# Designing a minibinder against a heavy-metal-associated domain

The target is a heavy-metal-associated domain-containing protein from an uncultured Duncaniella species.

Target sequence: MTFKVSGMACVHCRNRVADAVSKVCGVESADVDLGKATLTVSGDMDSDAVMEAVRVAGYEIEPVEPA

Starting design, the first parent: SADIEALARELERGNPRQRREGAELAERFRRLARESDAYHEQLVAAYAAGDPREARRVLRQQRRVDARMGRVQARMERLLREVNS

Backbone model:
């Protein structure tokens, strides 16, 4: 499951997003790509909970539609 | 922030000027990271209190500090390219 994340300016921002998402129930892994501005999450989790965790951390997030 | 500490360690391979500049940039990044974390704690507290005006105020400050950190990181990366040239 992949999302577009806006507002990450540096590695500290990336780490804050990864930490916030890793605490969401059912998340097994979170990979934040600062250069592509993407978050990729694996696990059995509610995508709305992932998006809320990122927004509370101070960033904008939207799902990436499958091709 | 392990990634910024790795970058700071790489900058230690430079000449005396590069090492001084690298150390100064790393210390500035660390101060900004602490400031950003402090605003982040305030942002979480504002959400918990249901205070959207405070949350917007704090978010502006967190974003301003984060942008500064991004500029410091870019300067460190540019300096590392100089060290490696």
């Amino acid at each position: 499951m992949t999302f577009k994340v806006s507002g990450m300016a540096c590695v500290h921002c990336r780490n804050r997003v990864a930490d916030a998402v890793s605490k969401v129930c059912g998340v097994e892994s979170a990979d934040v790509d600062l250069g592509k501005a993407t978050l990729t999450v694996s696990g059995d989790m509610d995508s709305d909970a992932v998006m809320e965790a990122v927004r509370v951390a101070g960033y904008e997030i939207e799902p990436v539609e499958p091709a | 922030s392990a990634d910024i500490e790795a970058l700071a360690r790489e900058l230690e391979r430079g000449n005396p000027r590069q090492r001084r500049e690298g150390a100064e940039l790393a210390e500035r990044f660390r101060r900004l990271a602490r400031e950003s974390d402090a605003y982040h704690e305030q942002l979480v507290a504002a959400y918990a209190a249901g205070d959207p005006r405070e949350a917007r105020r704090v978010l502006r400050q967190q974003r301003r500090v984060d942008a500064r950190m991004g500029r410091v990181q870019a300067r460190m990366e540019r300096l590392l390219r100089e060290v490696n040239s």

All structures and effects described here are predictions from a structural model, plausible but not verified by experiment.

## H40Q

Binder H40, on helix 2, packs against target R16 and A57. The bottom line on H40Q is that predicted binding is essentially unaffected, so the parent stays.

Glutamine keeps that packing and adds a hydrogen bond to the backbone of target V56. However, binder Q62, R63 and D66 lose polar contacts with target A57, E60 and Y59, respectively, which may cancel the gain.

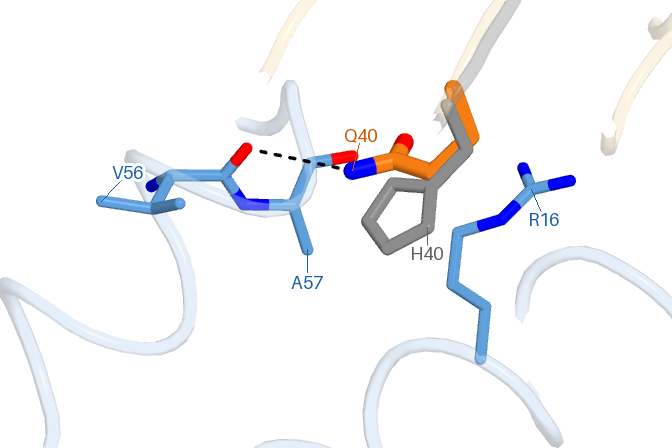
H40Q beside target R16, V56 and A57, with the old side chain gray, the new one orange and target residues blue. Throughout, dashed lines are the polar contacts of just the one model drawn; a bond that most other predictions lack is treated as absent in the text.

## F29L/S36W

On helix 2, binder F29 packs against target C10 and H12, while binder S36 hydrogen-bonds to target R16. For F29L/S36W, the model expects binding to fall sharply.

The variant has no reliable bound structure and is dropped. Leucine may cover too little surface, or tryptophan may crowd a site suited to serine, but the effects cannot be separated.

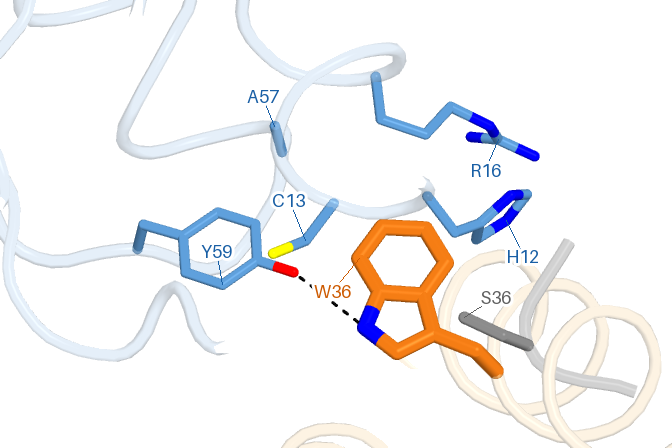
S36W with target H12, C13, R16, A57 and Y59.

## A33Y

Binder A33, also on helix 2, rests against target H12. In summary, A33Y is a major predicted setback.

The model cannot place this variant with confidence. Alanine's methyl group allows a close approach to the histidine, probably leaving no room for a tyrosine ring.

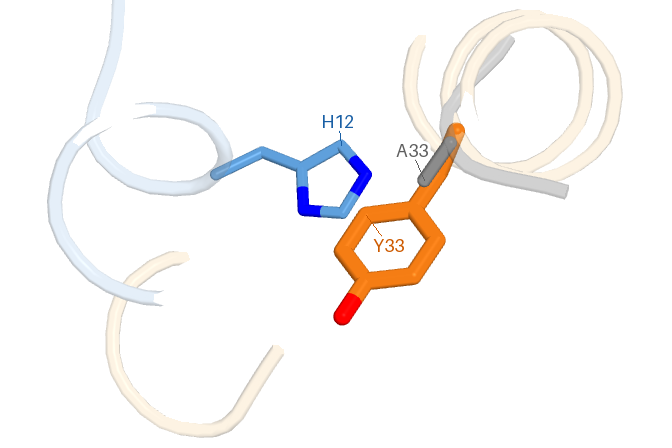
A33Y beside target H12.

## D3E

Binder D3, on helix 1, packs against target V11 and forms a salt bridge with target R14. From what the model says, D3E likely has little effect on binding, and it is not retained.

Glutamate preserves both contacts, suggesting that the site tolerates a longer side chain of the same charge.

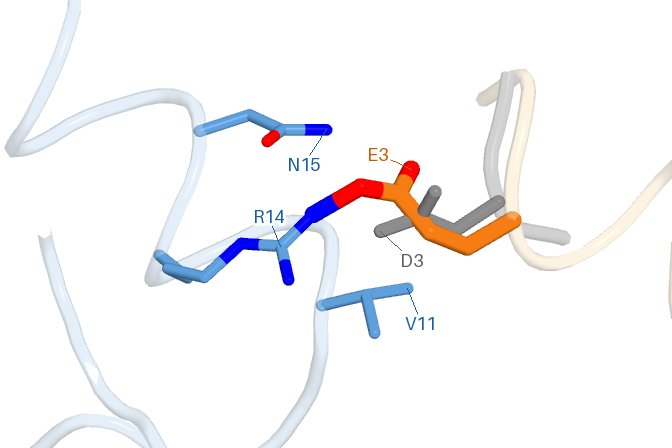
D3E near target V11, R14 and N15.

## A67R

Binder A67, on helix 3, only grazes target A9. Once A67R is introduced, the binder is predicted to be neither tighter nor weaker, and the parent stands.

Arginine makes no more of that contact than alanine does. The links from binder R63 to target E60 and from binder D66 to target Y59 disappear, with no evident net cost.

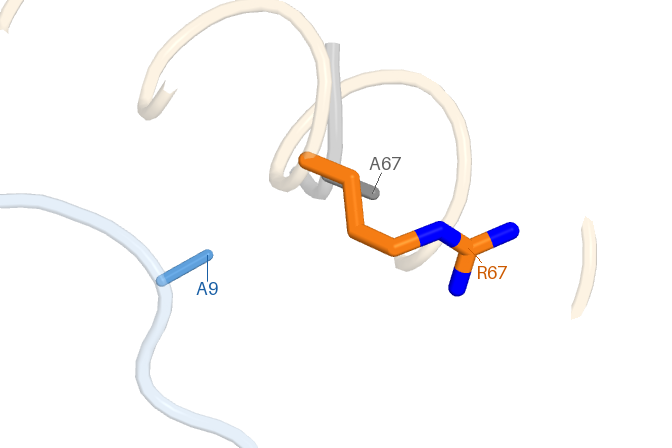
A67R beside target A9.

## D3R

This mutation reverses the charge of binder D3, which contacts target V11 and R14. The bottom line on D3R is poorer predicted binding.

Arginine still packs against V11, but the salt bridge is gone. Placing a positive charge near target R14 probably introduces repulsion.

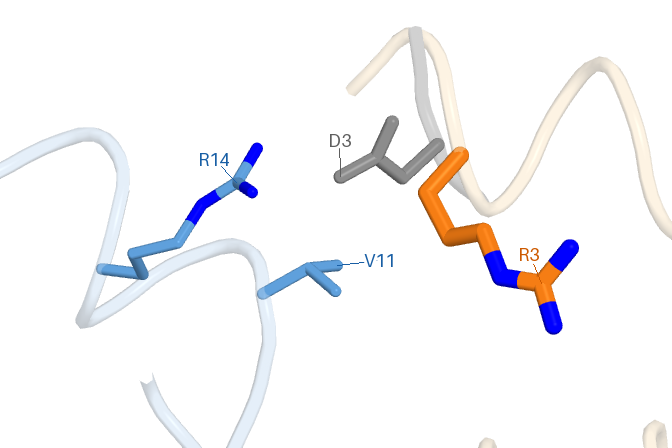
D3R near target V11 and R14.

## V58A

Binder V58, on helix 3, has no persistent contact with the target. For V58A, the model expects binding to rise, and this variant becomes the parent.

Alanine makes no steady contact either, but nearby binder Q62 now packs against target R16. Alanine favors helices more than valine does, so the benefit may come indirectly from a steadier helix 3.

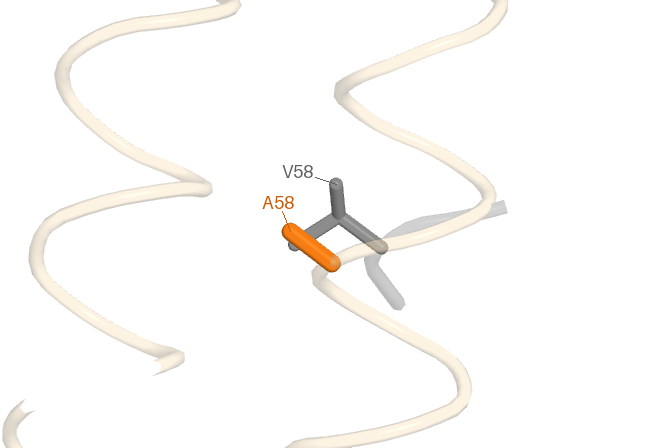
V58A, with no target residue close enough to be drawn.

## D66T

Binder D66, on helix 3, packs against target C13, forms a salt bridge with target R16 and hydrogen-bonds to target Y59. The summary for D66T is a severe loss of predicted binding.

No dependable binding mode emerges. Threonine is uncharged and branches close to the backbone, so it probably cannot replace a carboxylate that serves both arginine and tyrosine.

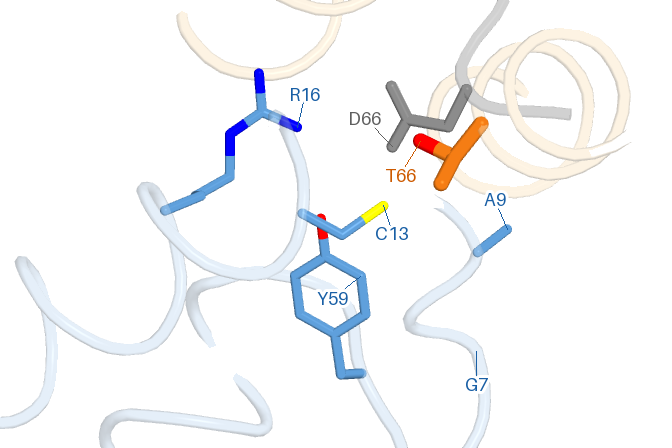
D66T among target G7, A9, C13, R16 and Y59.

## G70D

Binder G70, a helical turn further along, lightly brushes target A9 and C10. From what the model says, G70D likely diminishes binding greatly.

The model finds no convincing arrangement for the complex. Glycine probably leaves clearance for the target loop, whereas aspartate would force bulk and charge into the gap.

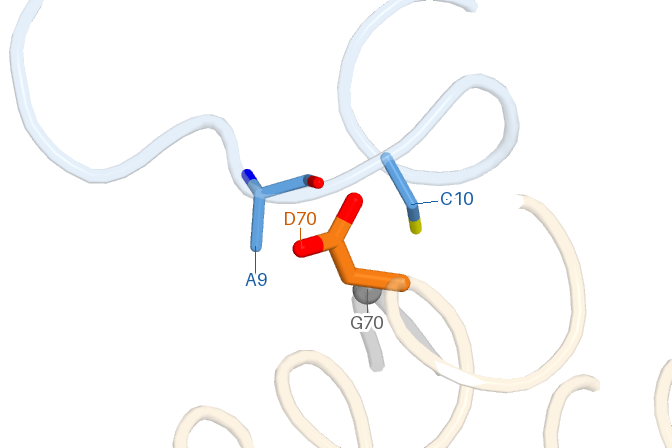
G70D beside target A9 and C10.

## D3M/Q62T

Binder D3 contacts target V11 and R14. On helix 3, binder Q62 packs against target R16 and hydrogen-bonds to the backbone of target A57. Once D3M/Q62T is introduced, the binder is predicted to be much weaker.

Methionine keeps the V11 packing but cannot form the salt bridge. The shorter threonine loses the backbone hydrogen bond and scarcely reaches R16. Either mutation, or both, could be responsible.

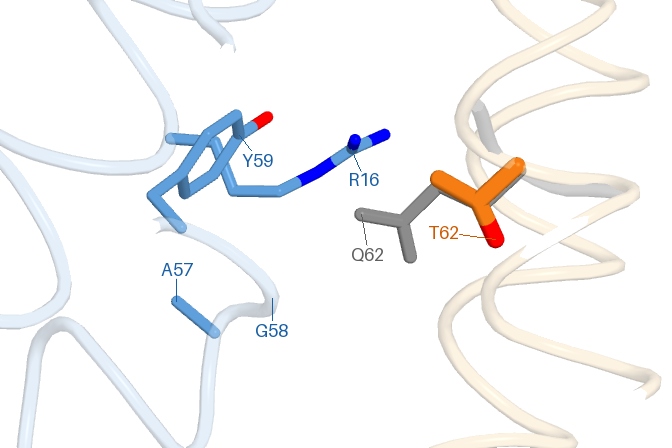
Q62T near target R16, A57, G58 and Y59.

## H40Q in the V58A parent

Binder H40 still packs against target R16 and A57. The bottom line on H40Q in this background is improved predicted binding, and the new parent carries H40Q/V58A.

Glutamine again keeps the packing and hydrogen-bonds to the backbone of target V56. This time the only loss is the packing of binder Q62 on target R16. With the polar contacts of helix 3 intact, the added bond probably yields a net gain. A mutation's value can thus depend on its parent.

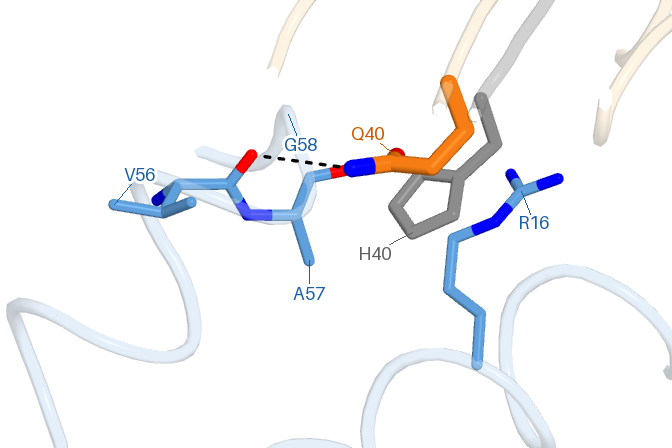
H40Q with target R16, V56, A57 and G58.

## I4V

Binder I4, on helix 1, packs against target V11. For I4V, the model expects binding to hold, and the parent is unchanged.

Valine, one carbon smaller, makes only a glancing contact with V11. Close packing here appears to contribute little.

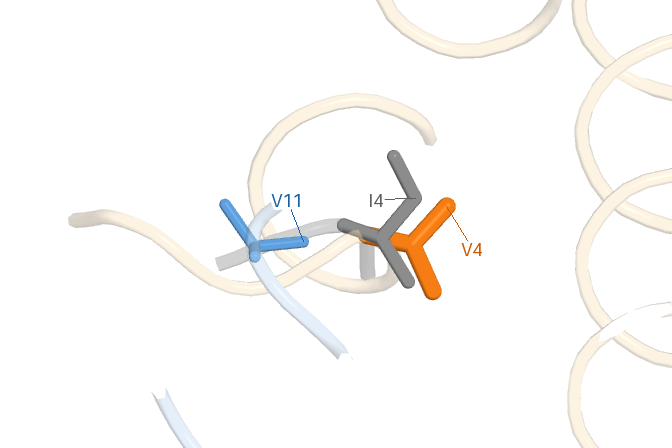
I4V beside target V11.

## D37H

Binder D37, on helix 2, hydrogen-bonds to target H12 and forms a salt bridge with target R16. In summary, D37H is a large predicted setback.

Histidine makes neither interaction and only skims R16. Binder Q40 also loses its contacts with target V56 and A57. The compact carboxylate probably helps hold this stretch of helix in place.

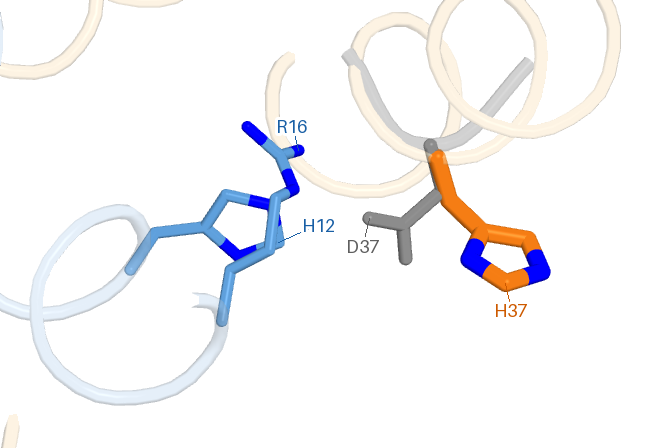
D37H near target H12 and R16.

## Q62N/A67I

Binder Q62 hydrogen-bonds to the backbone of target A57, and binder A67 lies at the fringe of target A9. From what the model says, Q62N/A67I likely weakens binding substantially.

The shorter asparagine bonds to target R16 instead, while isoleucine gains no real packing. Both unfavorable pairs that shorten Q62 lose the A57 bond, which suggests that reach matters, but neither isolates that effect.

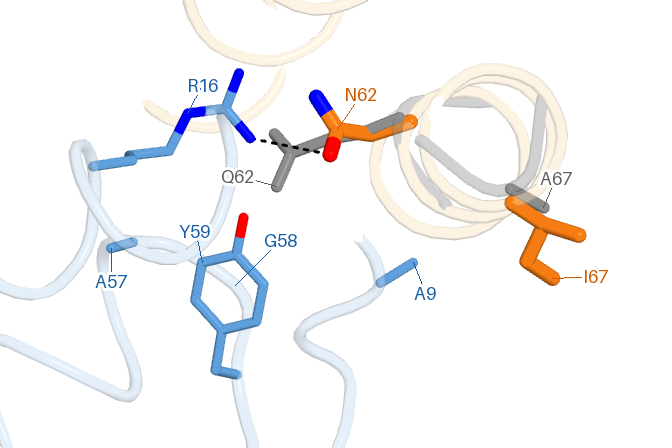
Q62N/A67I with target A9, R16, A57, G58 and Y59.

## F29N

In this parent, binder F29 packs against target C10, V11 and H12. Once F29N is introduced, the model predicts a far weaker binder.

Asparagine keeps no steady target contact, and a new hydrogen bond from binder S1 to target N15 does not compensate. This patch appears to need a broad nonpolar side chain, consistent with the result for F29L/S36W.

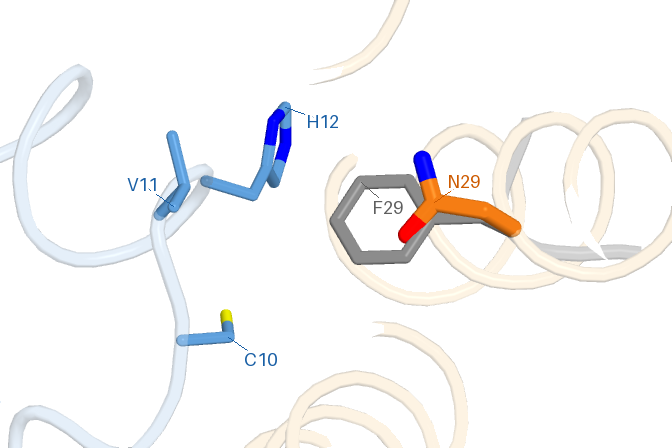
F29N beside target C10, V11 and H12.

## D3E/R68Q

Binder D3 contacts target V11 and R14, whereas binder R68, on helix 3, has no lasting target contact. The bottom line on D3E/R68Q is improved predicted binding, and both mutations enter the parent.

E3 packs against V11 but now lacks the R14 salt bridge, and Q68 makes no steady contact. The contacts do not explain the gain. D3E alone was neutral in an earlier parent and R68Q is untested alone, so neither can be credited.

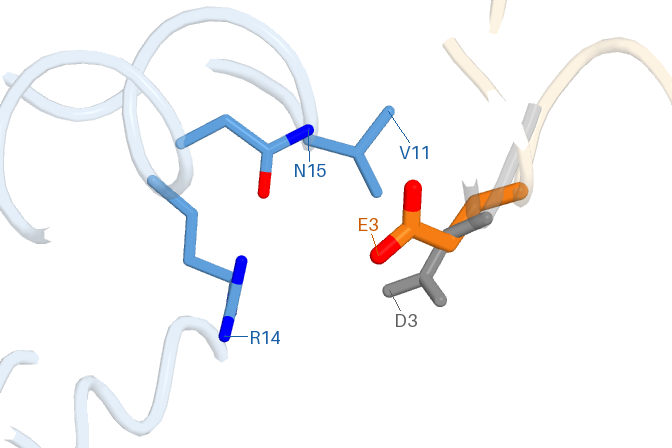
D3E with target V11, R14 and N15.

## D37Q

Binder D37 still links target H12 and R16. For D37Q, the model expects binding to drop steeply.

Glutamine loses both interactions, retaining only a faint contact with R16, and binder A33 no longer packs on target H12. A new hydrogen bond from binder R63 to the backbone of target G58 does not make up the difference. As with histidine, polarity alone seems unable to replace aspartate's charge and short reach.

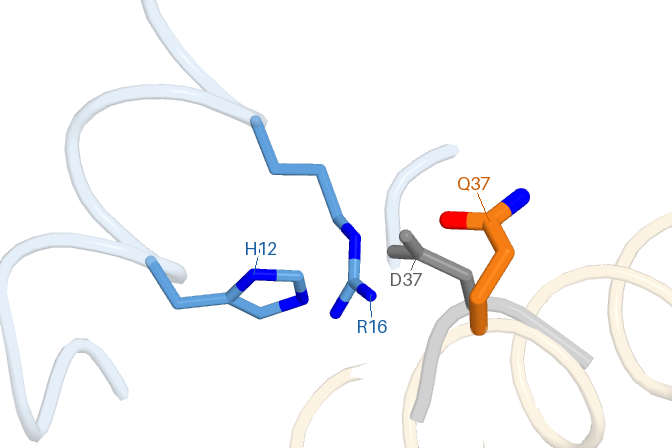
D37Q near target H12 and R16.

## R63F

Binder R63, on helix 3, forms a salt bridge with target E60. The summary for R63F is a marked decline in predicted binding.

Phenylalanine finds no stable contact with the target. Because the salt bridge also disappears in neutral variants that keep R63, its loss is probably not the whole explanation. A hydrophobic ring may simply suit this charged site poorly.

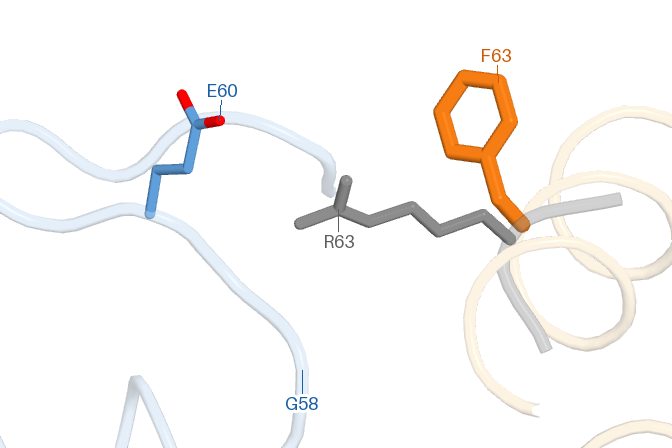
R63F near target G58 and E60.

## What this target wants from a binder

The best design carries D3E/H40Q/V58A/R68Q. It has a confidently modelled interface and is predicted to bind far better than the starting design.

Final sequence: SAEIEALARELERGNPRQRREGAELAERFRRLARESDAYQEQLVAAYAAGDPREARRALRQQRRVDAQMGRVQARMERLLREVNS

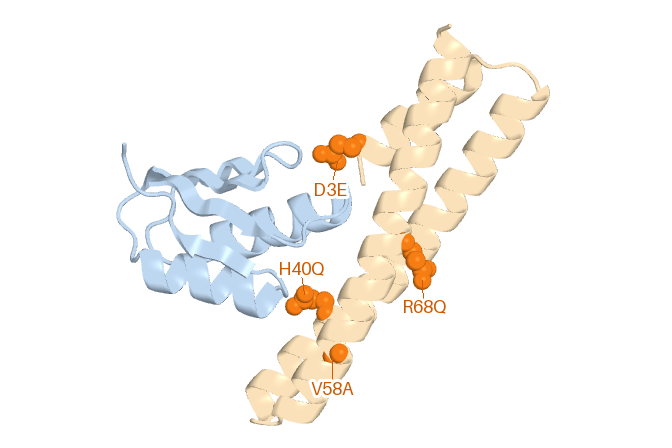
The final complex, with the target pale blue, the binder pale orange and side chains that differ from the start as orange spheres.

The predictions favor a polar network around target R16. Binder D37 and D66 supply negative charges from separate helices and also bond to target H12 and Y59, respectively, while binder S36 adds a hydrogen bond to R16. Nearby, glutamines at binder positions 40 and 62 reach the backbone of target V56 and A57, and arginine at 63 complements target E60.

Around target A9 to H12, the predictions favor a large nonpolar side chain at binder position 29 and very small residues at 33 and 70. Binder M69 and Q73 also contact this patch, and binder Y47 and L59 pack on target V56 and G58, though these four are untested. Binder position 3 accepts either acidic residue, positions 4 and 67 tolerate some variation, and alanine is preferred to valine at 58.

The changes the predictions disfavor are removing the charge at binder position 37 or 66, adding bulk at 33 or 70, putting a small polar residue at 29 or an aromatic ring at 63, and placing a positive charge near target R14. Shortening binder Q62 also looks risky, although that evidence comes only from paired mutations.